Q: What is the target?

A: Eukaryotic eL38, a protein of the large ribosomal subunit, or possibly one domain of it.

Q: These are the starting sequences.

Target: MRKCRAHFRFLRSGCGVLSKPNRSTVPRVSVTALQPRKIEEIKDFLLTARRKDAKSVKIKKNKDNVKFKVRCSRYLYTLVITDKEKAEKLKQSLPPGLAVKELK

Binder: PNKLYRAVERIFDRVVLEVESIVEREGNVSDFEILQMLYNQTLFDAEEYVYSREEFKGVSESEIQATIMIFVQEMAYLLAQ

Co-folded model of the target and the binder:
Amino acid sequence: MRKCRAHFRFLRSGCGVLSKPNRSTVPRVSVTALQPRKIEEIKDFLLTARRKDAKSVKIKKNKDNVKFKVRCSRYLYTLVITDKEKAEKLKQSLPPGLAVKELK
Amino acid sequence: PNKLYRAVERIFDRVVLEVESIVEREGNVSDFEILQMLYNQTLFDAEEYVYSREEFKGVSESEIQATIMIFVQEMAYLLAQ
Repeated sequence: MRKCRAHFRFLRSGCGVLSKPNRSTVPRVSVTALQPRKIEEIKDFLLTARRKDAKSVKIKKNKDNVKFKVRCSRYLYTLVITDKEKAEKLKQSLPPGLAVKELK
Repeated sequence: PNKLYRAVERIFDRVVLEVESIVEREGNVSDFEILQMLYNQTLFDAEEYVYSREEFKGVSESEIQATIMIFVQEMAYLLAQ
């Protein structure tokens, strides 16, 4: 029973795509509920990035802010910084063994 | 389907295999956690791919998110059955 979900690739590829779902019986998935876990402070982001299960960090510089995302084994965590100088300092403070990529 | 849809679909399908491996290895993963991993890992990879390519110039994060949700909601329907 617990292992049936490990085969959900077959569900997608086998695609009994439309028995038309009854909306009252199918869970609606909220984008808000799926969002990455938001980190509020730079120090907390650094602690998260130092975790043994931290795999990589991606950095996106937007017009008004810089967004950092750290991927751990199950969860994604985000930090948004408006001060570009603080963002650059954080980028330089990331653990040296961690894969870091700056997105355009 | 447009080119963004096709790119996200390919990435999503690869992420499904990765999440399947996690679920199989660890067990005790709820349907919500599966959907959350699918959404977040697909978004993580899709942003890297989309922002690196000129053909997607001007595509917003919200457009990418909305496209991913097409596939995540489909998976939610399948898991509920």

Where does this three-helix minibinder sit?

A: Its second helix lies across target strands bearing Lys58, Lys69 and Arg71, near Leu34 and Arg74. Its first helix meets target Phe8, and its third follows the target loop around Val26 and Val29. All structures and outcomes here are computed, not measured.

Q: Is predicted binding tighter or looser after p.Gln41Asp + p.Glu47Arg?

A: Much looser. Binder Gln41 originally rests against target Arg71, and binder Glu47 forms a salt bridge with target Lys69. Arginine at 47 may repel that lysine, but the variant has no reliable pose to check.

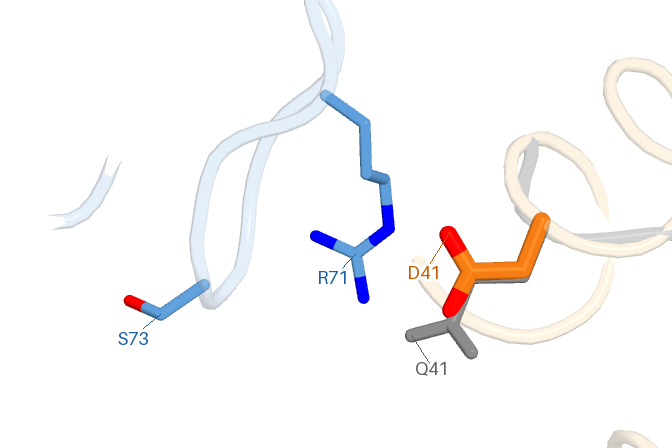
p.Gln41Asp overlaid on the earlier pose near target Arg71 and Ser73, with the old side chain gray, the new orange and target residues blue. In every panel, a dashed line is a polar contact in that particular model; a bond that most other predictions lack is treated as absent in the text.

Q: Is the starting binder improved by p.Glu47Asp + p.Tyr51Phe + p.Glu61Met?

A: It appears not; predicted binding worsens. In the third helix, methionine loses Glu61's salt bridge to target Lys69, although binder Asp47 keeps its own. Binder Phe51 only grazes target Lys60, which the tyrosine lies against. Either loss could matter.

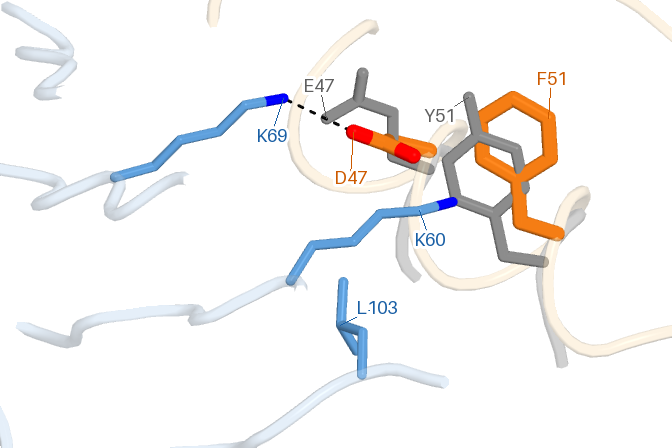
p.Glu47Asp + p.Tyr51Phe with target Lys60, Lys69 and Leu103.

Q: Briefly, what is the expected effect of p.Val29Gln + p.Gln36Phe?

A: It is expected to diminish binding. Binder loop residue Gln29 leans more fully on target Arg74, and binder Phe36 reaches beyond target Leu34 to Gln35 and Tyr75. However, binder Glu33 loses its salt bridge to target Arg74 and hydrogen bond to Tyr75, possibly outweighing the added packing.

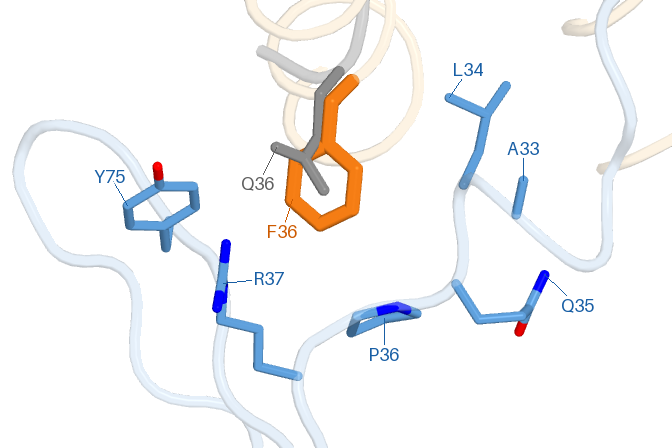
p.Gln36Phe with target Leu34, Gln35, Tyr75 and their neighbors.

Q: Tighter or looser after p.Leu17Trp + p.Glu26Gln + p.Asn40Val?

A: Looser, by prediction. Binder Trp17 meets target Arg9 just as leucine does. Binder Gln26 reduces a salt bridge with target Arg74 to a hydrogen bond, and binder Val40 cannot make asparagine's hydrogen bond to the backbone of target Leu34. These polar losses may explain the decline.

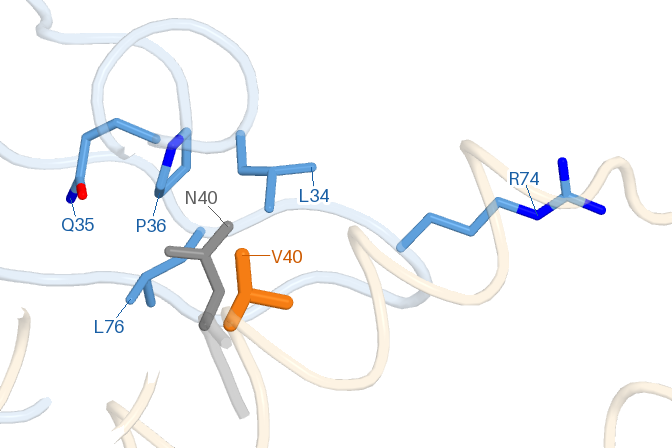
p.Asn40Val with target Leu34, Pro36 and Leu76.

Q: Is the binder improved by p.Asp13Gln + p.Val29Ala + p.Leu43Asp?

A: It appears not; predicted binding worsens sharply, and no dependable pose emerges. Glutamine removes the charge pairing binder Asp13 with target Arg12. Binder Val29 and Leu43 hardly contact the target, though a charge replacing leucine might unsettle the second helix.

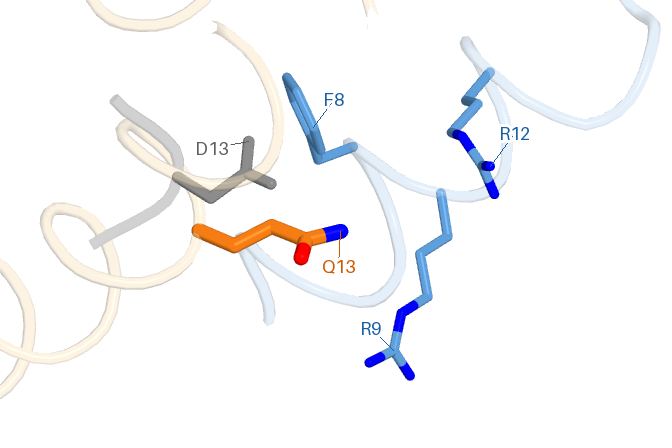
p.Asp13Gln with target Phe8, Arg9 and Arg12.

Q: What should I expect from p.Phe44Met + p.Ala80Gln?

A: Diminished binding is expected. Binder Phe44 nestles among target Ser56, Lys58, Lys69, Arg71 and Leu76. Methionine loses Ser56, Lys69 and a backbone hydrogen bond to Lys58, suggesting that a broad ring fits better. Binder Gln80, like the alanine, merely brushes the target.

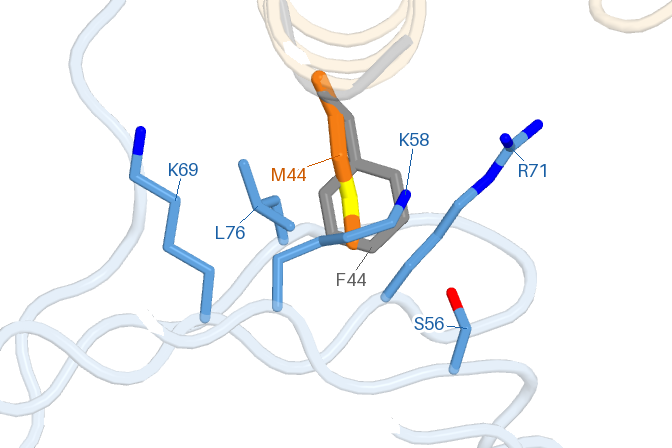
p.Phe44Met with target Ser56, Lys58, Lys69, Arg71 and Leu76.

Q: Tighter or looser after p.Phe44Asp + p.Glu48Arg + p.Glu61Leu?

A: Far looser in the prediction, with the pose unresolved. The binder gives up its Phe44 ring, the Glu48 that pairs with target Lys58 and Lys101, and the Glu61 that pairs with target Lys69. Arginine among those lysines is plausibly unfavorable too.

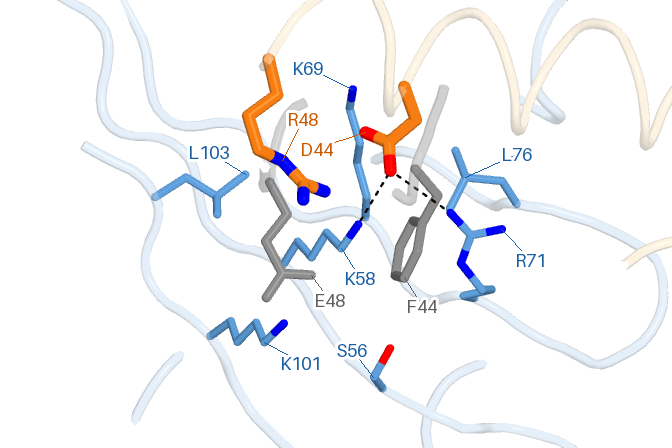
p.Phe44Asp + p.Glu48Arg with target Lys58, Lys69, Arg71, Lys101 and their neighbors.

Q: Does p.Glu48Leu + p.Glu61Ile improve the binder?

A: It appears not; modelled binding worsens. Binder Leu48 still touches target Lys58, Lys101 and Leu103 but cannot form salt bridges. Binder Ile61 loses target Lys69, and binder Glu47 switches from that lysine to Lys58. Packing alone seems a poor substitute for charge here.

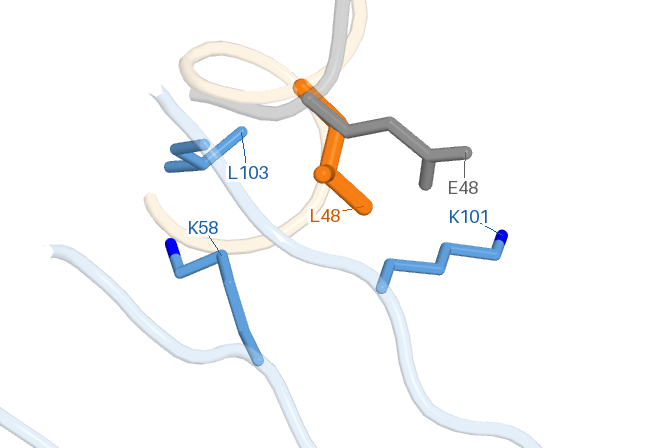
p.Glu48Leu with target Lys58, Lys101 and Leu103.

Q: In short, what is expected of p.Glu26Ile + p.Asp45Gly + p.Tyr51Ala?

A: Weaker binding is expected, and the pose is uncertain. The binder loses the Glu26 charge facing target Arg74 and the Tyr51 ring against target Lys60. Binder Asp45 only skims target Lys58, but glycine could loosen its helix.

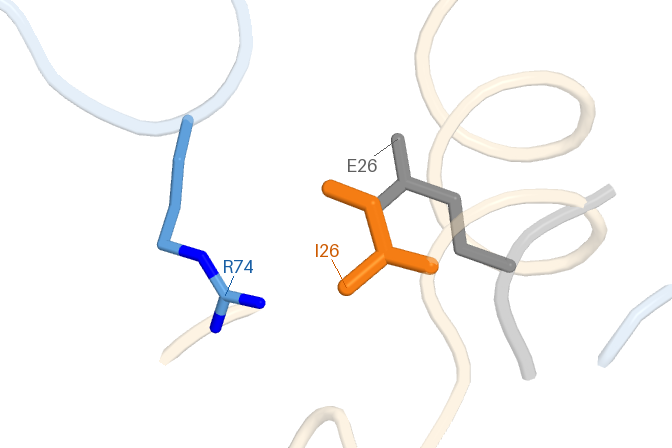
p.Glu26Ile with target Arg74.

Q: Tighter or looser after p.Val29Phe + p.Glu47Ile?

A: Looser, as modelled. Binder Phe29 gains packing against target Arg74, but binder Ile47 forfeits the salt bridge to target Lys69, and binder Glu33 loses its hydrogen bond to target Tyr75. Again, added bulk does not seem to repay polar losses.

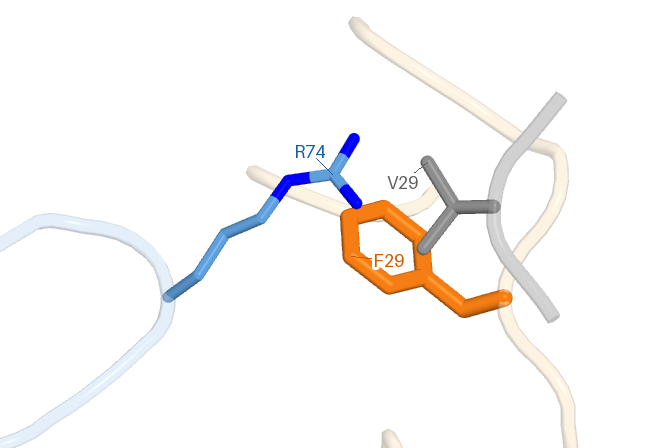
p.Val29Phe with target Arg74.

Q: Is the binder improved by p.Gln41Phe + p.Glu61Asp + p.Tyr77Ile?

A: It appears so, with a large predicted gain, and this becomes the running best. Binder Phe41 keeps target Arg71 and adds Arg74; aromatic rings often sit well against arginine. In the third helix, Ile77 keeps target Val26 and trades Pro21 for Pro27. The shorter binder Asp61 loses the salt bridge to target Lys69, so that pairing is evidently dispensable here. No single replacement can take the credit.

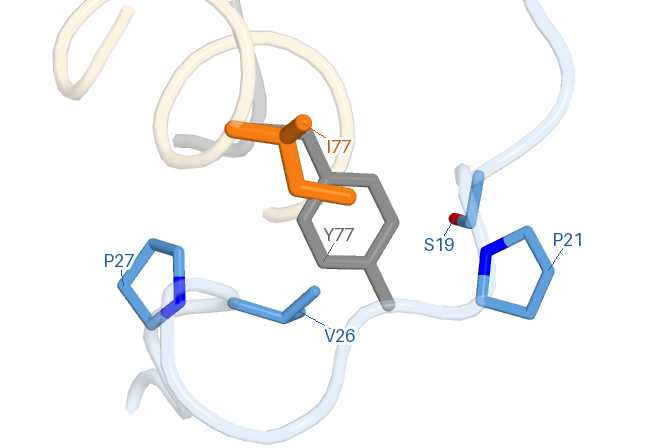
p.Tyr77Ile with target Ser19, Pro21, Val26 and Pro27.

Q: What is the expected effect of p.Tyr51Phe + p.Ser62Glu on this running best?

A: It is expected to diminish binding. Binder Phe51 still lies against target Lys60, and binder residue 62 has no lasting target contact either way. Binder Phe44 slips off target Ser56, but the contacts explain little.

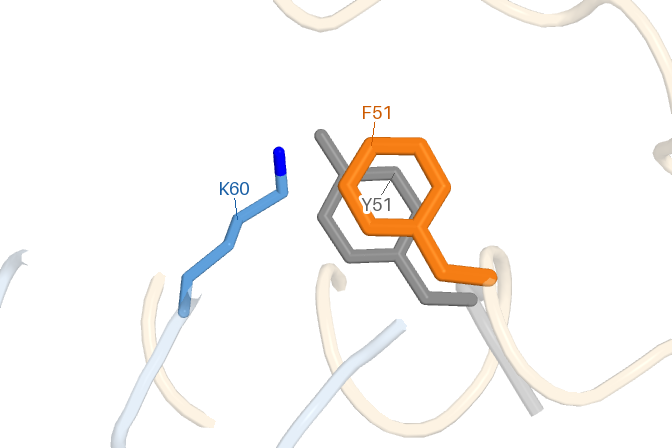
p.Tyr51Phe with target Lys60.

Q: Tighter or looser after p.Glu20Asp + p.Asn28Ser + p.Glu74Leu?

A: Much looser is the prediction, and the pose moves. Binder Glu20 rests on target Phe8 and Arg9, whereas the shorter aspartate only grazes His7. Binder Ser28 loses a faint contact with target Arg74. Binder Leu74 gives up the salt bridge to target Arg12, as do binder Glu9 and Asp13, suggesting that the first helix is dislodged.

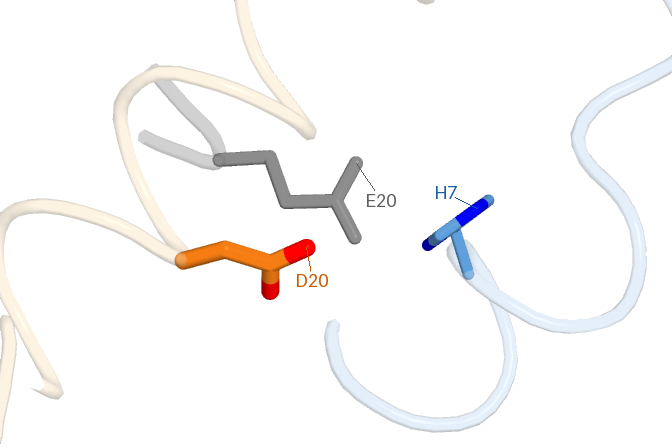
p.Glu20Asp near target His7, with the old binder overlaid on the new pose.

Q: Is the running best improved by p.Glu24Gln + p.Phe44Met + p.Glu48Gln?

A: It appears not; predicted binding worsens greatly. Binder residue 24 has no steady target contact before or after. Binder Met44 again loses target Ser56 and Lys69, though it gains Val57. Binder Gln48 hydrogen-bonds to target Lys58 in place of salt bridges to Lys58 and Lys101. Both ring and charge probably matter.

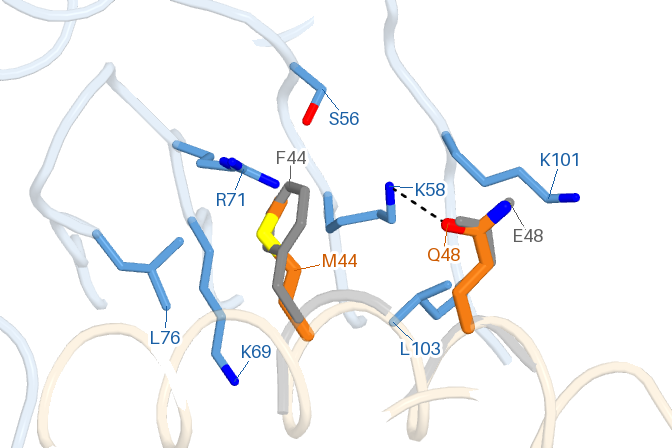
p.Phe44Met + p.Glu48Gln with target Ser56, Lys58, Lys69, Lys101 and their neighbors.

Q: Briefly, what is expected from p.Tyr39Leu + p.Asp61Glu?

A: It is expected to enhance binding greatly, and both replacements enter the running best. Binder Leu39 drops tyrosine's hydrogen bond to target Gln35 but stays against Leu34, while binder Leu35 gains target Val29 and Leu34. The restored binder Glu61 forms salt bridges with target Lys67 and Lys69. Snugger hydrophobic packing and longer reach may both contribute.

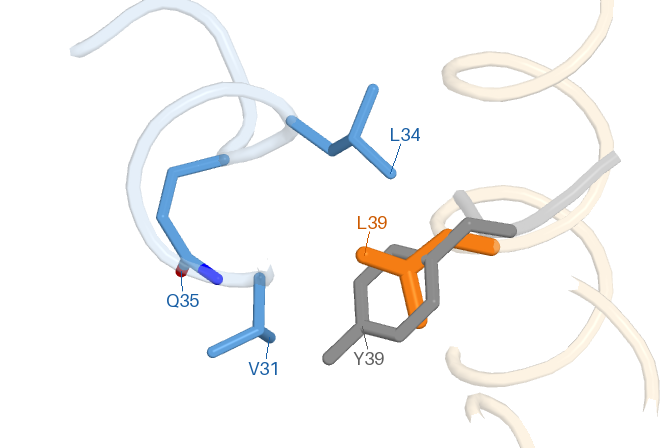
p.Tyr39Leu with target Val31, Leu34 and Gln35.

Q: Tighter or looser after p.Gln65Asp + p.Ala80Val + p.Gln81Tyr?

A: Far looser, by prediction. At the binder's tip, Tyr81 gains target Asn22, Val26 and a hydrogen bond to Thr25, while Val80 remains marginal. Binder Asp65 loses glutamine's contact with target Val31. A short, charged side chain may suit that hydrophobic spot poorly, though the cause is not isolated.

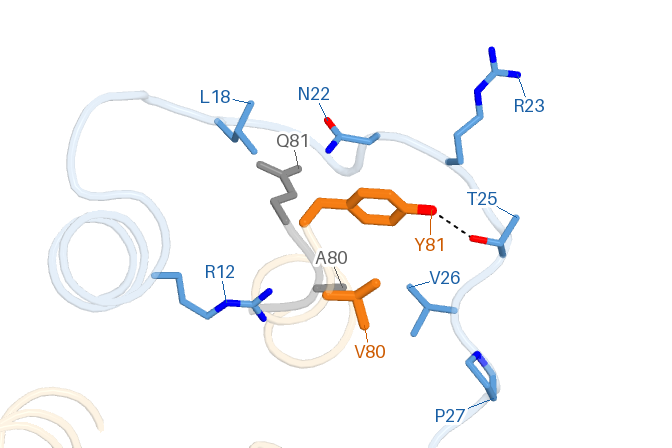
p.Gln81Tyr + p.Ala80Val with target Asn22, Thr25, Val26 and Pro27.

Q: Which design is best overall?

A: The one carrying p.Tyr39Leu + p.Gln41Phe + p.Tyr77Ile, with Glu61 back as it began. Its predicted binding is far better than the start's, and its modelled interface is confident.

Final binder: PNKLYRAVERIFDRVVLEVESIVEREGNVSDFEILQMLLNFTLFDAEEYVYSREEFKGVSESEIQATIMIFVQEMAILLAQ

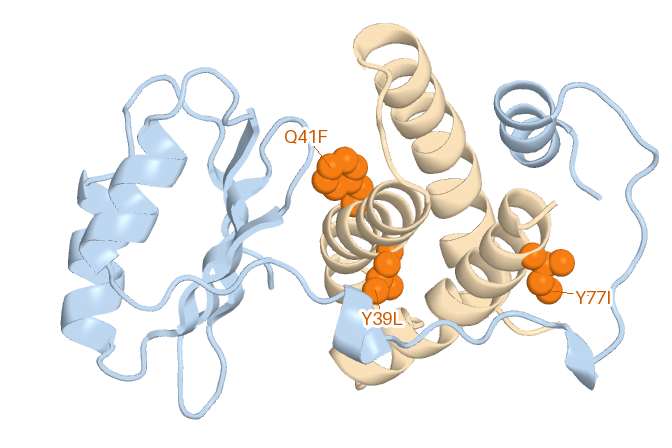
The final complex, with the target pale blue, the binder pale orange and side chains that differ from the start as orange spheres.

Q: What does this target want from a binder?

A: The predictions favor aromatic rings and acids against its basic face, although every variant combines replacements, so individual preferences are inferred. On the binder's second helix, that means Phe41 against target Arg71 and Arg74, and Phe44 between target Lys58, Lys69 and Leu76. Around them, binder Glu26 and Glu33 pair with target Arg74, binder Glu47 and Glu61 with target Lys69, and binder Glu48 with target Lys58.

They also favor hydrophobic cover: binder Leu35, Leu39 and Met69 around target Leu34, and binder Ile77 against target Val26. Binder Asn40 supplies a hydrogen bond to the target backbone, while binder Glu20, Tyr51 and Gln65 rest on target Phe8, Lys60 and Val31, respectively.

They disfavor removing the ring at binder position 44, neutralizing or reversing the acids at 26, 47 and 48, and adding peripheral bulk at the expense of existing contacts.